Interviewer: What is the starting design, and how does it sit? The target is a Bifidobacterium nucleoside 2-deoxyribosyltransferase: METLIDENVEFTSSEPIYDFYVAGPFFTNTEVESMERLEKVLQDRHKKLFMPRFAGGQDSIAEDGGKAVFAKDVQAIRNSKAIIANLVDDDPGTLFEIGYAYALGKPVYLYNEGMEPGAKMNLMLVRSAKVILTGPADLEALLDSGEFEAVDVTIY

The binder is a 65-residue minibinder: QRRSGSSRSRREAEIAFERKLIRAKYQKLIQAPFKELERTGDADAYDEASYELTSQMWAELDALQ

Folding the sequences together gives this model.
Amino acid sequence: METLIDENVEFTSSEPIYDFYVAGPFFTNTEVESMERLEKVLQDRHKKLFMPRFAGGQDSIAEDGGKAVFAKDVQAIRNSKAIIANLVDDDPGTLFEIGYAYALGKPVYLYNEGMEPGAKMNLMLVRSAKVILTGPADLEALLDSGEFEAVDVTIY
Amino acid sequence: QRRSGSSRSRREAEIAFERKLIRAKYQKLIQAPFKELERTGDADAYDEASYELTSQMWAELDALQ
């Protein structure tokens, strides 16, 4: 059986080409700074990343109502081994991408910077997650040793 | 008009603006490597190119005072 190839795809890999789809908002300076801290940990370790912030499409809303960016991003999720999602500001676009990745059977890594033990987290996010990280140090520990101390959340 | 604290706030706003310009520069610079990634699927080459560009971006961001 031949591998199905999307006519919009320029490569012929049957395996995901990215280690992570890096989801999260970048509308505000605070969001960009949070994304940079996440991305830097991954980049320093040469993880293969799809980073929407660097994937172009700044004019997609004006040009086609966002259709090209949407198609590119969902294709990138399909081409990723996992999603890592920065929960800063509870961005609804990020939450959609988590749900889509989960439906595809992709491991979901949640990144909630500065989260304290006992912090509240919505049950749908908690139950979708393989890993819940509280910042760069947790992600470093996970990537470097495969282990970190999990933080308890209060589910709601 | 702001009080004496506003000169510190203006400096902070100037740095934030300059950081935004630096980020926009590198968002533009990374487009060529990203388009090549889309064409070839070579994520290793993209990792090397993006690592180099973002390292330069971090150096510029860190140099702001």
């Amino acid at each position: 059986m031949e591998t199905l190839i999307d006519e919009n795809v320029e490569f012929t890999s049957s395996e995901p080409i990215y280690d992570f789809y890096v989801a999260g908002p970048f509308f505000t300076n605070t969001e960009v700074e949070s994304m940079e801290r996440l991305e830097k940990v991954l980049q320093d370790r040469h993880k293969k990343l799809f980073m929407p912030r660097f994937a172009g499409g700044q004019d997609s809303i004006a040009e086609d109502g966002g259709k090209a960016v949407f198609a590119k991003d969902v294709q990138a999720i399909r081409n990723s081994k996992a999603i890592i999602a920065n929960l800063v500001d509870d961005d609804p676009g990020t939450l959609f991408e988590i749900g889509y990745a989960y439906a595809l059977g992709k491991p979901v890594y949640l990144y909630n910077e500065g989260m304290e033990p006992g912090a509240k987290m919505n049950l749908m996010l908690v139950r979708s997650a393989k890993v819940i990280l509280t910042g760069p140090a947790d992600l470093e520990a996970l990537l470097d040793s495969g282990e970190f101390e999990a933080v308890d959340v209060t589910i709601y | 008009q702001r009080r004496s604290g506003s000169s510190r706030s203006r400096r902070e706003a100037e740095i934030a603006f300059e950081r935004k310009l630096i980020r926009a520069k590198y968002q533009k610079l990374i487009q060529a490597p990203f388009k090549e990634l889309e064409r070839t699927g070579d994520a290793d080459a993209y990792d090397e190119a993006s690592y180099e560009l973002t390292s330069q971006m971090w150096a510029e961001l860190d140099a702001l005072q």

Designer: All structures and binding changes here are computed predictions, not observations. Two binder helices meet the target. On the first, I30 packs on target F54, F34 packs on target F50, A55 and K72, and R23 and E38 form salt bridges with target E36 and K72, respectively. The second lies against target E36, K40, Q43, H46 and K48. Each mutant is compared with the parent, the best design so far.

Interviewer: Take L to E at position 37 with A to Q at 43. Upgrade or downgrade?

Designer: Neither; a predicted sideways move, so the parent stays. In a different pose, packing on target Y18 and K48 gives way to a salt bridge from E37 to target K72 and a hydrogen bond from Q43 to target Q75.

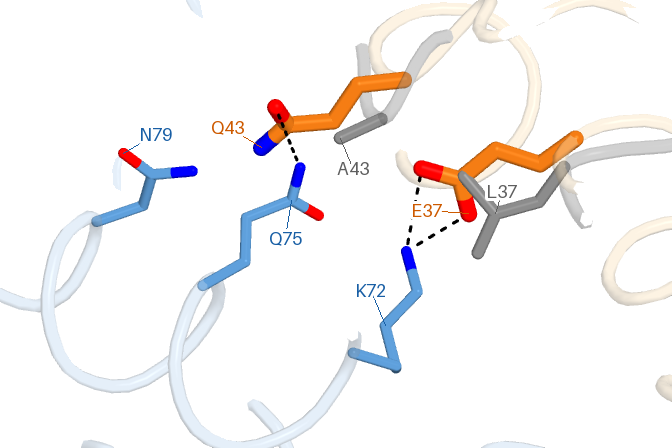
Substitutions L to E at 37 and A to Q at 43, old binder overlaid on the new pose, with old side chains gray, new ones orange and target K72, Q75 and N79 blue. The close-ups each come from a single predicted structure, whose polar contacts are dashed; the text counts only contacts that most of the models share.

Interviewer: Does Y to H at position 46 strengthen binding?

Designer: No, predicted binding gets much weaker. The binder's Y46 only grazes target L49, M51 and F54, yet the mutant has no reliable pose. Such light contacts don't explain the loss.

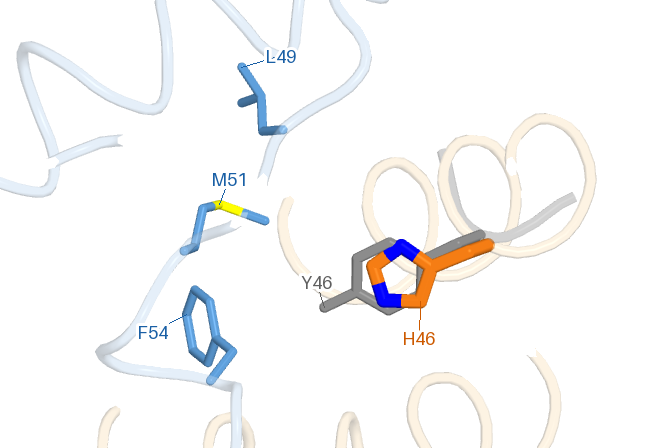
Y to H at 46, overlaid on the parent's pose, with target L49, M51 and F54.

Interviewer: What is the expected outcome of F to G at position 34?

Designer: Probably greatly diminished binding. The ring that packs on target F50, A55 and K72 is gone, and no convincing pose remains. Glycine presumably leaves a cavity and may loosen the helix.

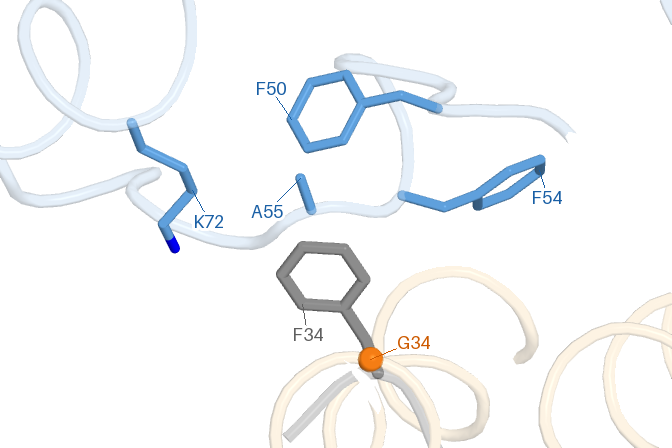
F to G at 34, overlaid on the parent's pose, with target F50, F54, A55 and K72.

Interviewer: With Y to R at position 46, is the binder stronger or weaker?

Designer: Far weaker, by prediction, again without a dependable pose. Like histidine, arginine is more polar than tyrosine, which may suit the greasy surroundings of target L49, M51 and F54 poorly.

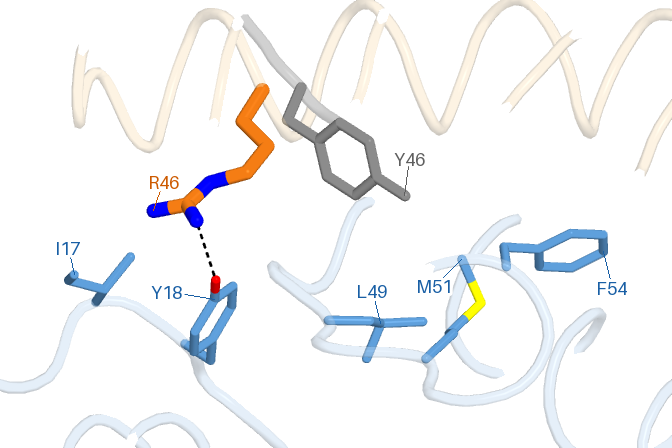
Y to R at 46, with target I17, Y18, L49, M51 and F54.

Interviewer: Is T to F at position 40 with G to W at 41 an upgrade or a downgrade?

Designer: A large predicted downgrade, with no trustworthy pose. In the parent, T40 has no lasting target contact and G41 just brushes target I17. The bulky rings may disturb the turn between the helices.

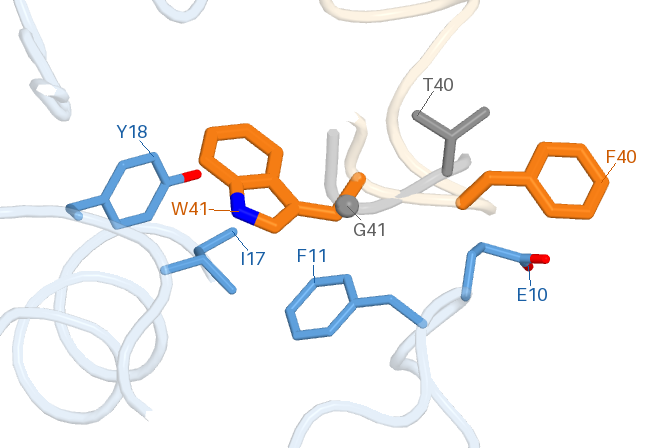
T to F at 40 and G to W at 41, overlaid on the parent's pose, with target E10, F11, I17 and Y18.

Interviewer: Does L to F at position 37 with A to G at 43 strengthen binding?

Designer: No, modelled binding gets much weaker. F37 reaches target I17 as well as Y18, but G43 loses most of alanine's contact with target K48. Elsewhere, packing on target E36 and F54 thins, and a hydrogen bond to target G56 goes.

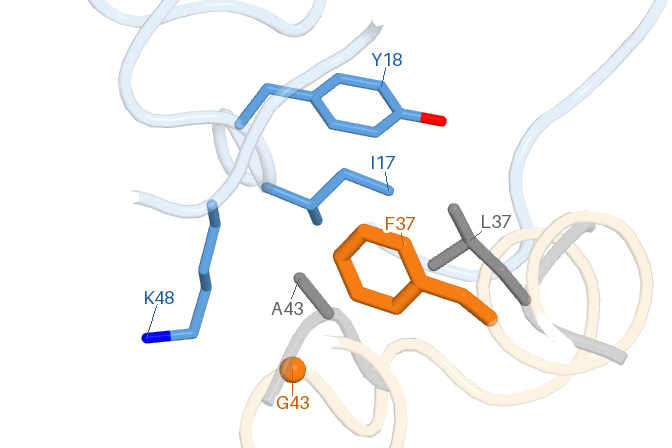
L to F at 37 and A to G at 43, with target I17, Y18 and K48.

Interviewer: What do you expect from K to L at position 20 with F to T at 34?

Designer: Probably diminished binding. The pose changes, and position 20 loses its faint contact with target N29. T34 hydrogen-bonds to the backbone of target A55, likely poor compensation for the ring's packing.

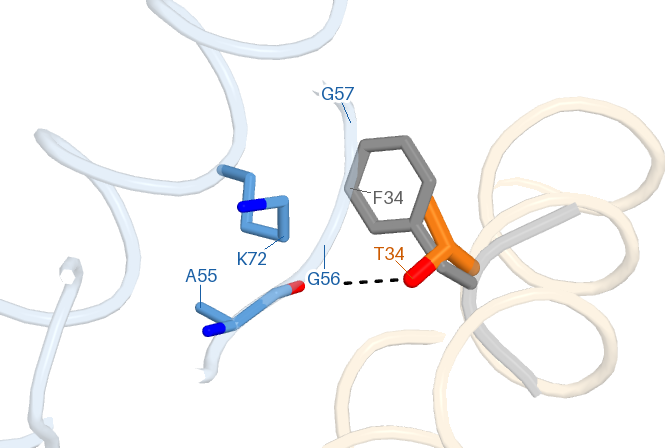
F to T at 34, old binder overlaid on the new pose, with target A55, G56, G57 and K72.

Interviewer: R to I at position 23 with D to S at 47: stronger or weaker?

Designer: Much weaker in prediction, with no settled pose. The mutant gives up both R23's salt bridge to target E36 and D47's hydrogen bond to target H46. Either loss could matter.

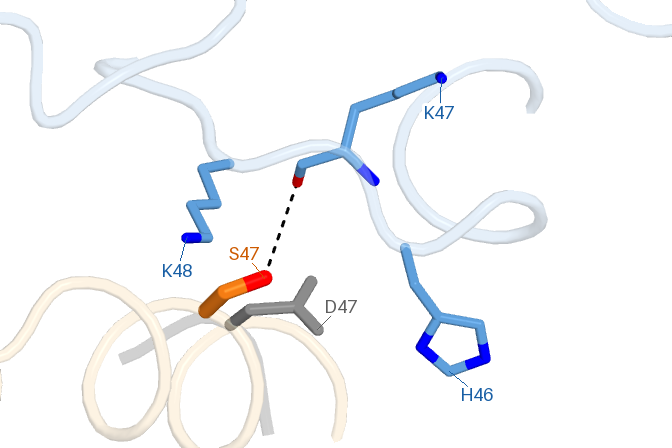
D to S at 47, with target H46, K47 and K48.

Interviewer: Is Q to N at position 31 with D to E at 47 an upgrade or a downgrade?

Designer: A predicted upgrade, and the new parent. The shorter N31 loses glutamine's hydrogen bonds to the backbone of target F54 and G56. E47 keeps the bond to target H46 and also packs on target K48. That longer reach may help, but neither substitution is tested alone.

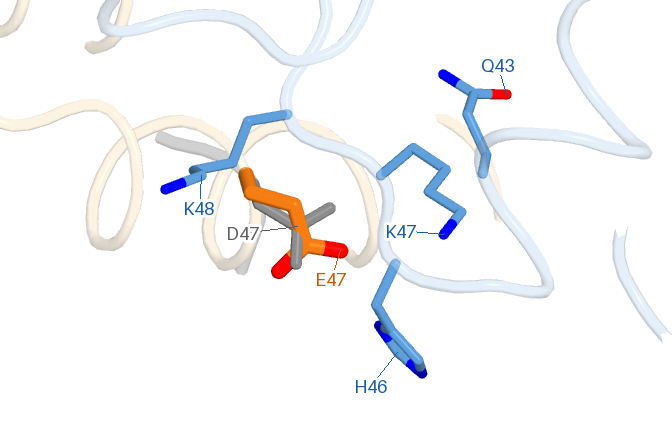
D to E at 47, with target Q43, H46, K47 and K48.

Interviewer: Does Y to I at position 46 with S to Y at 50 strengthen binding?

Designer: No, computed binding falls sharply, and no pose is convincing. Both original residues lie lightly against target M51. The new tyrosine may crowd that spot, or Y46 may matter for its shape, since neither polar nor greasy replacements have preserved the pose.

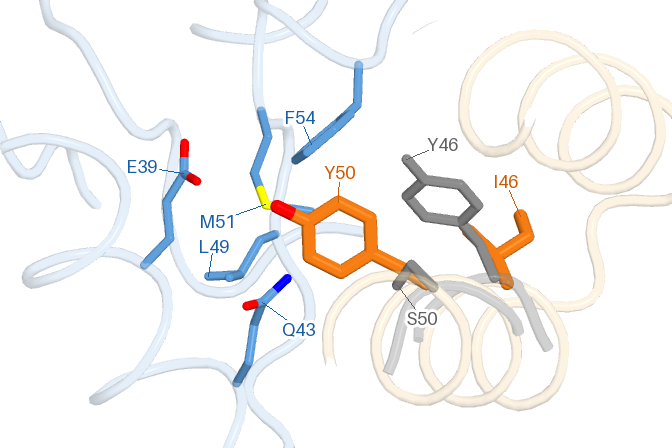
Y to I at 46 and S to Y at 50, overlaid on the parent's pose, with target E39, Q43, L49, M51 and F54.

Interviewer: What is the expected outcome of R to W at position 19 with K to A at 20?

Designer: Probably diminished binding. W19 skims target E33 just as arginine does, and A20 loses a marginal contact with target N29. These contacts explain little, though removing positive charge near an acidic patch may cost something.

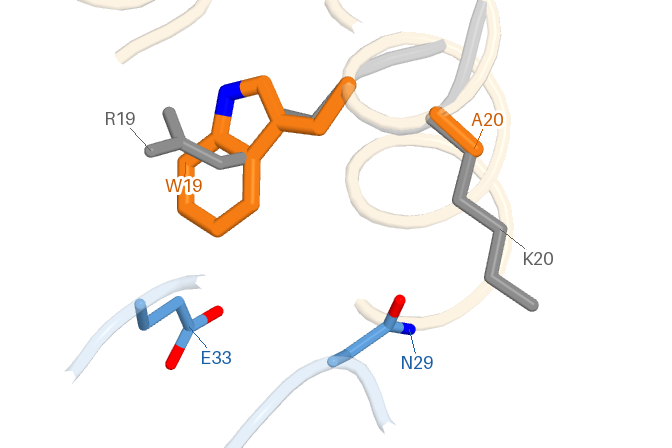
R to W at 19 and K to A at 20, with target N29 and E33.

Interviewer: With L to F at position 37 and D to T at 44, stronger or weaker?

Designer: Predicted to be far weaker. F37 loses leucine's packing on target Y18, and T44 loses the salt bridge that D44 makes with target K48 in this parent. E38's bridge to target K72 also breaks, and R23 comes close to the like-charged target R53.

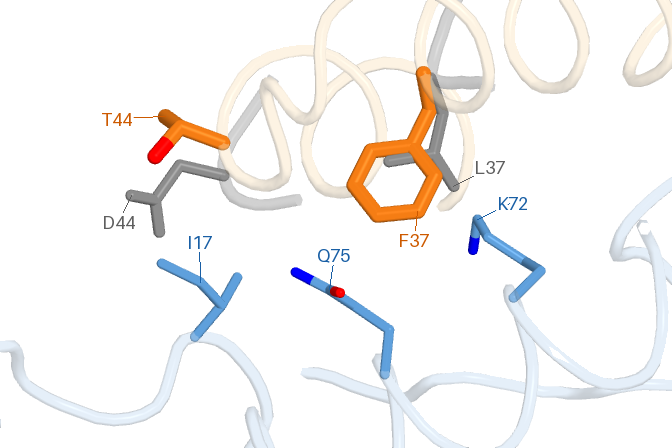
L to F at 37 and D to T at 44, old binder overlaid on the new pose, with target I17, K72 and Q75.

Interviewer: Is E to D at position 38 with M to L at 57 an upgrade or a downgrade?

Designer: A steep predicted downgrade. D38 appears too short to keep the salt bridge to target K72, and F34 stops packing on that lysine. Position 57 merely trades glancing contacts with target E36 and R53 for one with target F54. New hydrogen bonds from N31 to the target backbone don't compensate.

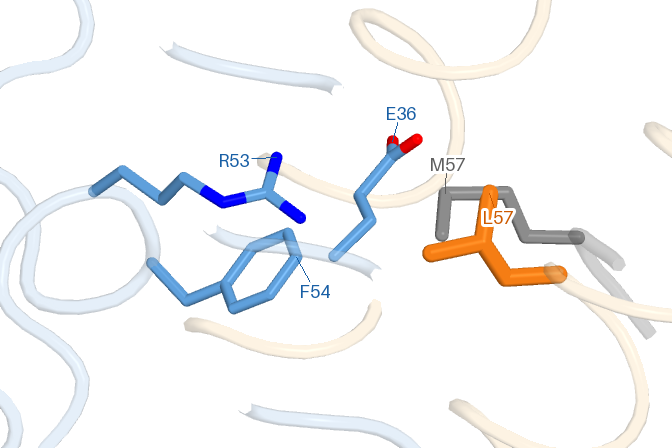
M to L at 57, with target E36, R53 and F54.

Interviewer: Does A to I at position 43 strengthen binding?

Designer: Yes, it strengthens predicted binding, and this mutant becomes the parent. Alanine packs on target I17 and K48; isoleucine keeps both and adds target Y18. The larger hydrophobic side chain probably fills that corner better. Elsewhere, N31 gains a hydrogen bond to the backbone of target F54, while T54 stops packing on that residue.

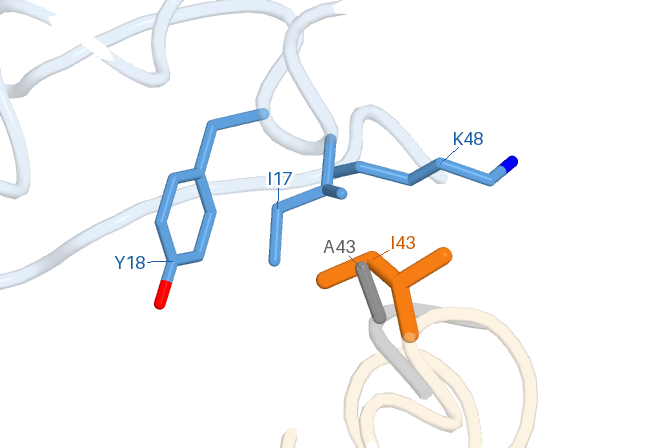
A to I at 43, with target I17, Y18 and K48.

Interviewer: What do you expect from Q to I at position 27 with W to R at 58?

Designer: Probably improved binding, so both substitutions carry forward. I27 drops a hydrogen bond to the backbone of target R53 but still packs on target R53 and F54. Where tryptophan only packs on target E36 and K40, R58 stays against K40 and hydrogen-bonds to target Q43 and the E36 backbone, plausibly a better match for this polar surface. T54 regains its packing and N31 loses its bond. The credit can't be divided.

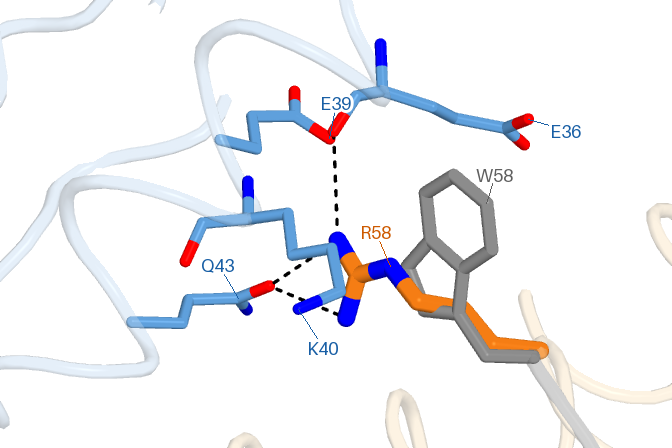
W to R at 58, with target E36, E39, K40 and Q43.

Interviewer: I to E at position 27 with T to S at 54: stronger or weaker?

Designer: Much weaker, as modelled, and in a different pose. E27 gains a salt bridge to target R53 and a backbone hydrogen bond with target Q58. But S54 loses threonine's hydrogen bond to target Q43 and its packing on target Q43 and F54. A new salt bridge is no guarantee of improvement.

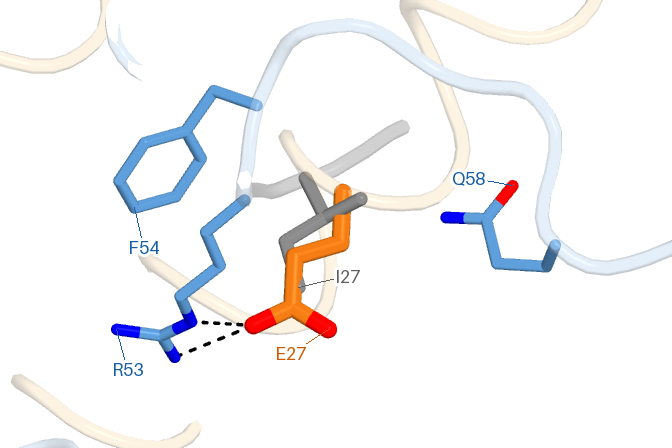
I to E at 27, with target R53, F54 and Q58.

Interviewer: Is A to S at position 16 with Y to Q at 51 an upgrade or a downgrade?

Designer: A large predicted downgrade. Position 16 stays peripheral. Y51 packs on target Q43 and H46, whereas Q51 hardly reaches target K48. The pose shifts, and although R19 gains a salt bridge to target E36, F34 comes off target F50 and A55. The tyrosine may help hold the helices in place.

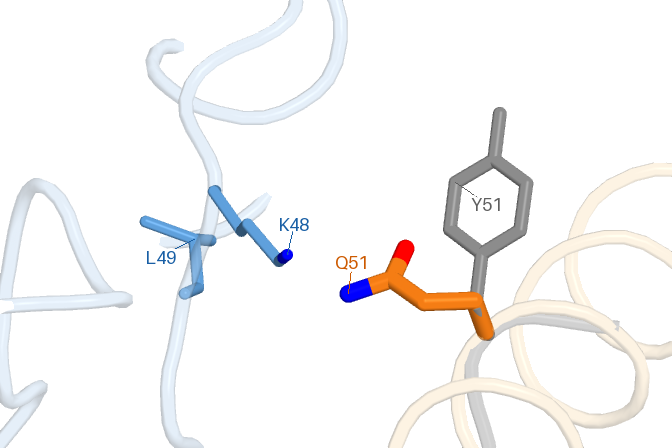
Y to Q at 51, old binder overlaid on the new pose, with target K48 and L49.

Interviewer: Which design comes out best?

Designer: The one carrying I27, N31, I43, E47 and R58, predicted to bind far better than the start, with a confidently modelled interface: QRRSGSSRSRREAEIAFERKLIRAKYIKLINAPFKELERTGDIDAYEEASYELTSQMRAELDALQ

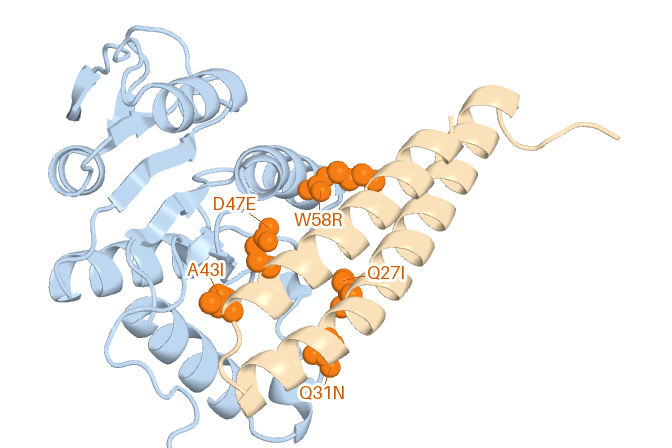
The final complex, target pale blue and binder pale orange, with side chains that differ from the start as orange spheres.

Interviewer: So what does this target want from a binder?

Designer: The predictions favor hydrophobic packing bordered by polar contacts. That means an aromatic ring at binder position 34 against target F50, A55 and K72, isoleucines at 27 and 30 on target F54, and leucine at 37 with isoleucine at 43 around target Y18. Y51 and T54 cover target Q43.

Around these, they favor R23, E38 and D44 for salt bridges to target E36, K72 and K48, respectively, with E47 hydrogen-bonding to target H46 and R58 to target Q43 and the E36 backbone.

They disfavor removing the ring at 34 or replacing Y46, however slight its contacts look. On the less certain evidence of paired substitutions, they also disfavor bulk at 40 and 41, phenylalanine at 37, and smaller side chains at 38, 51 and 54.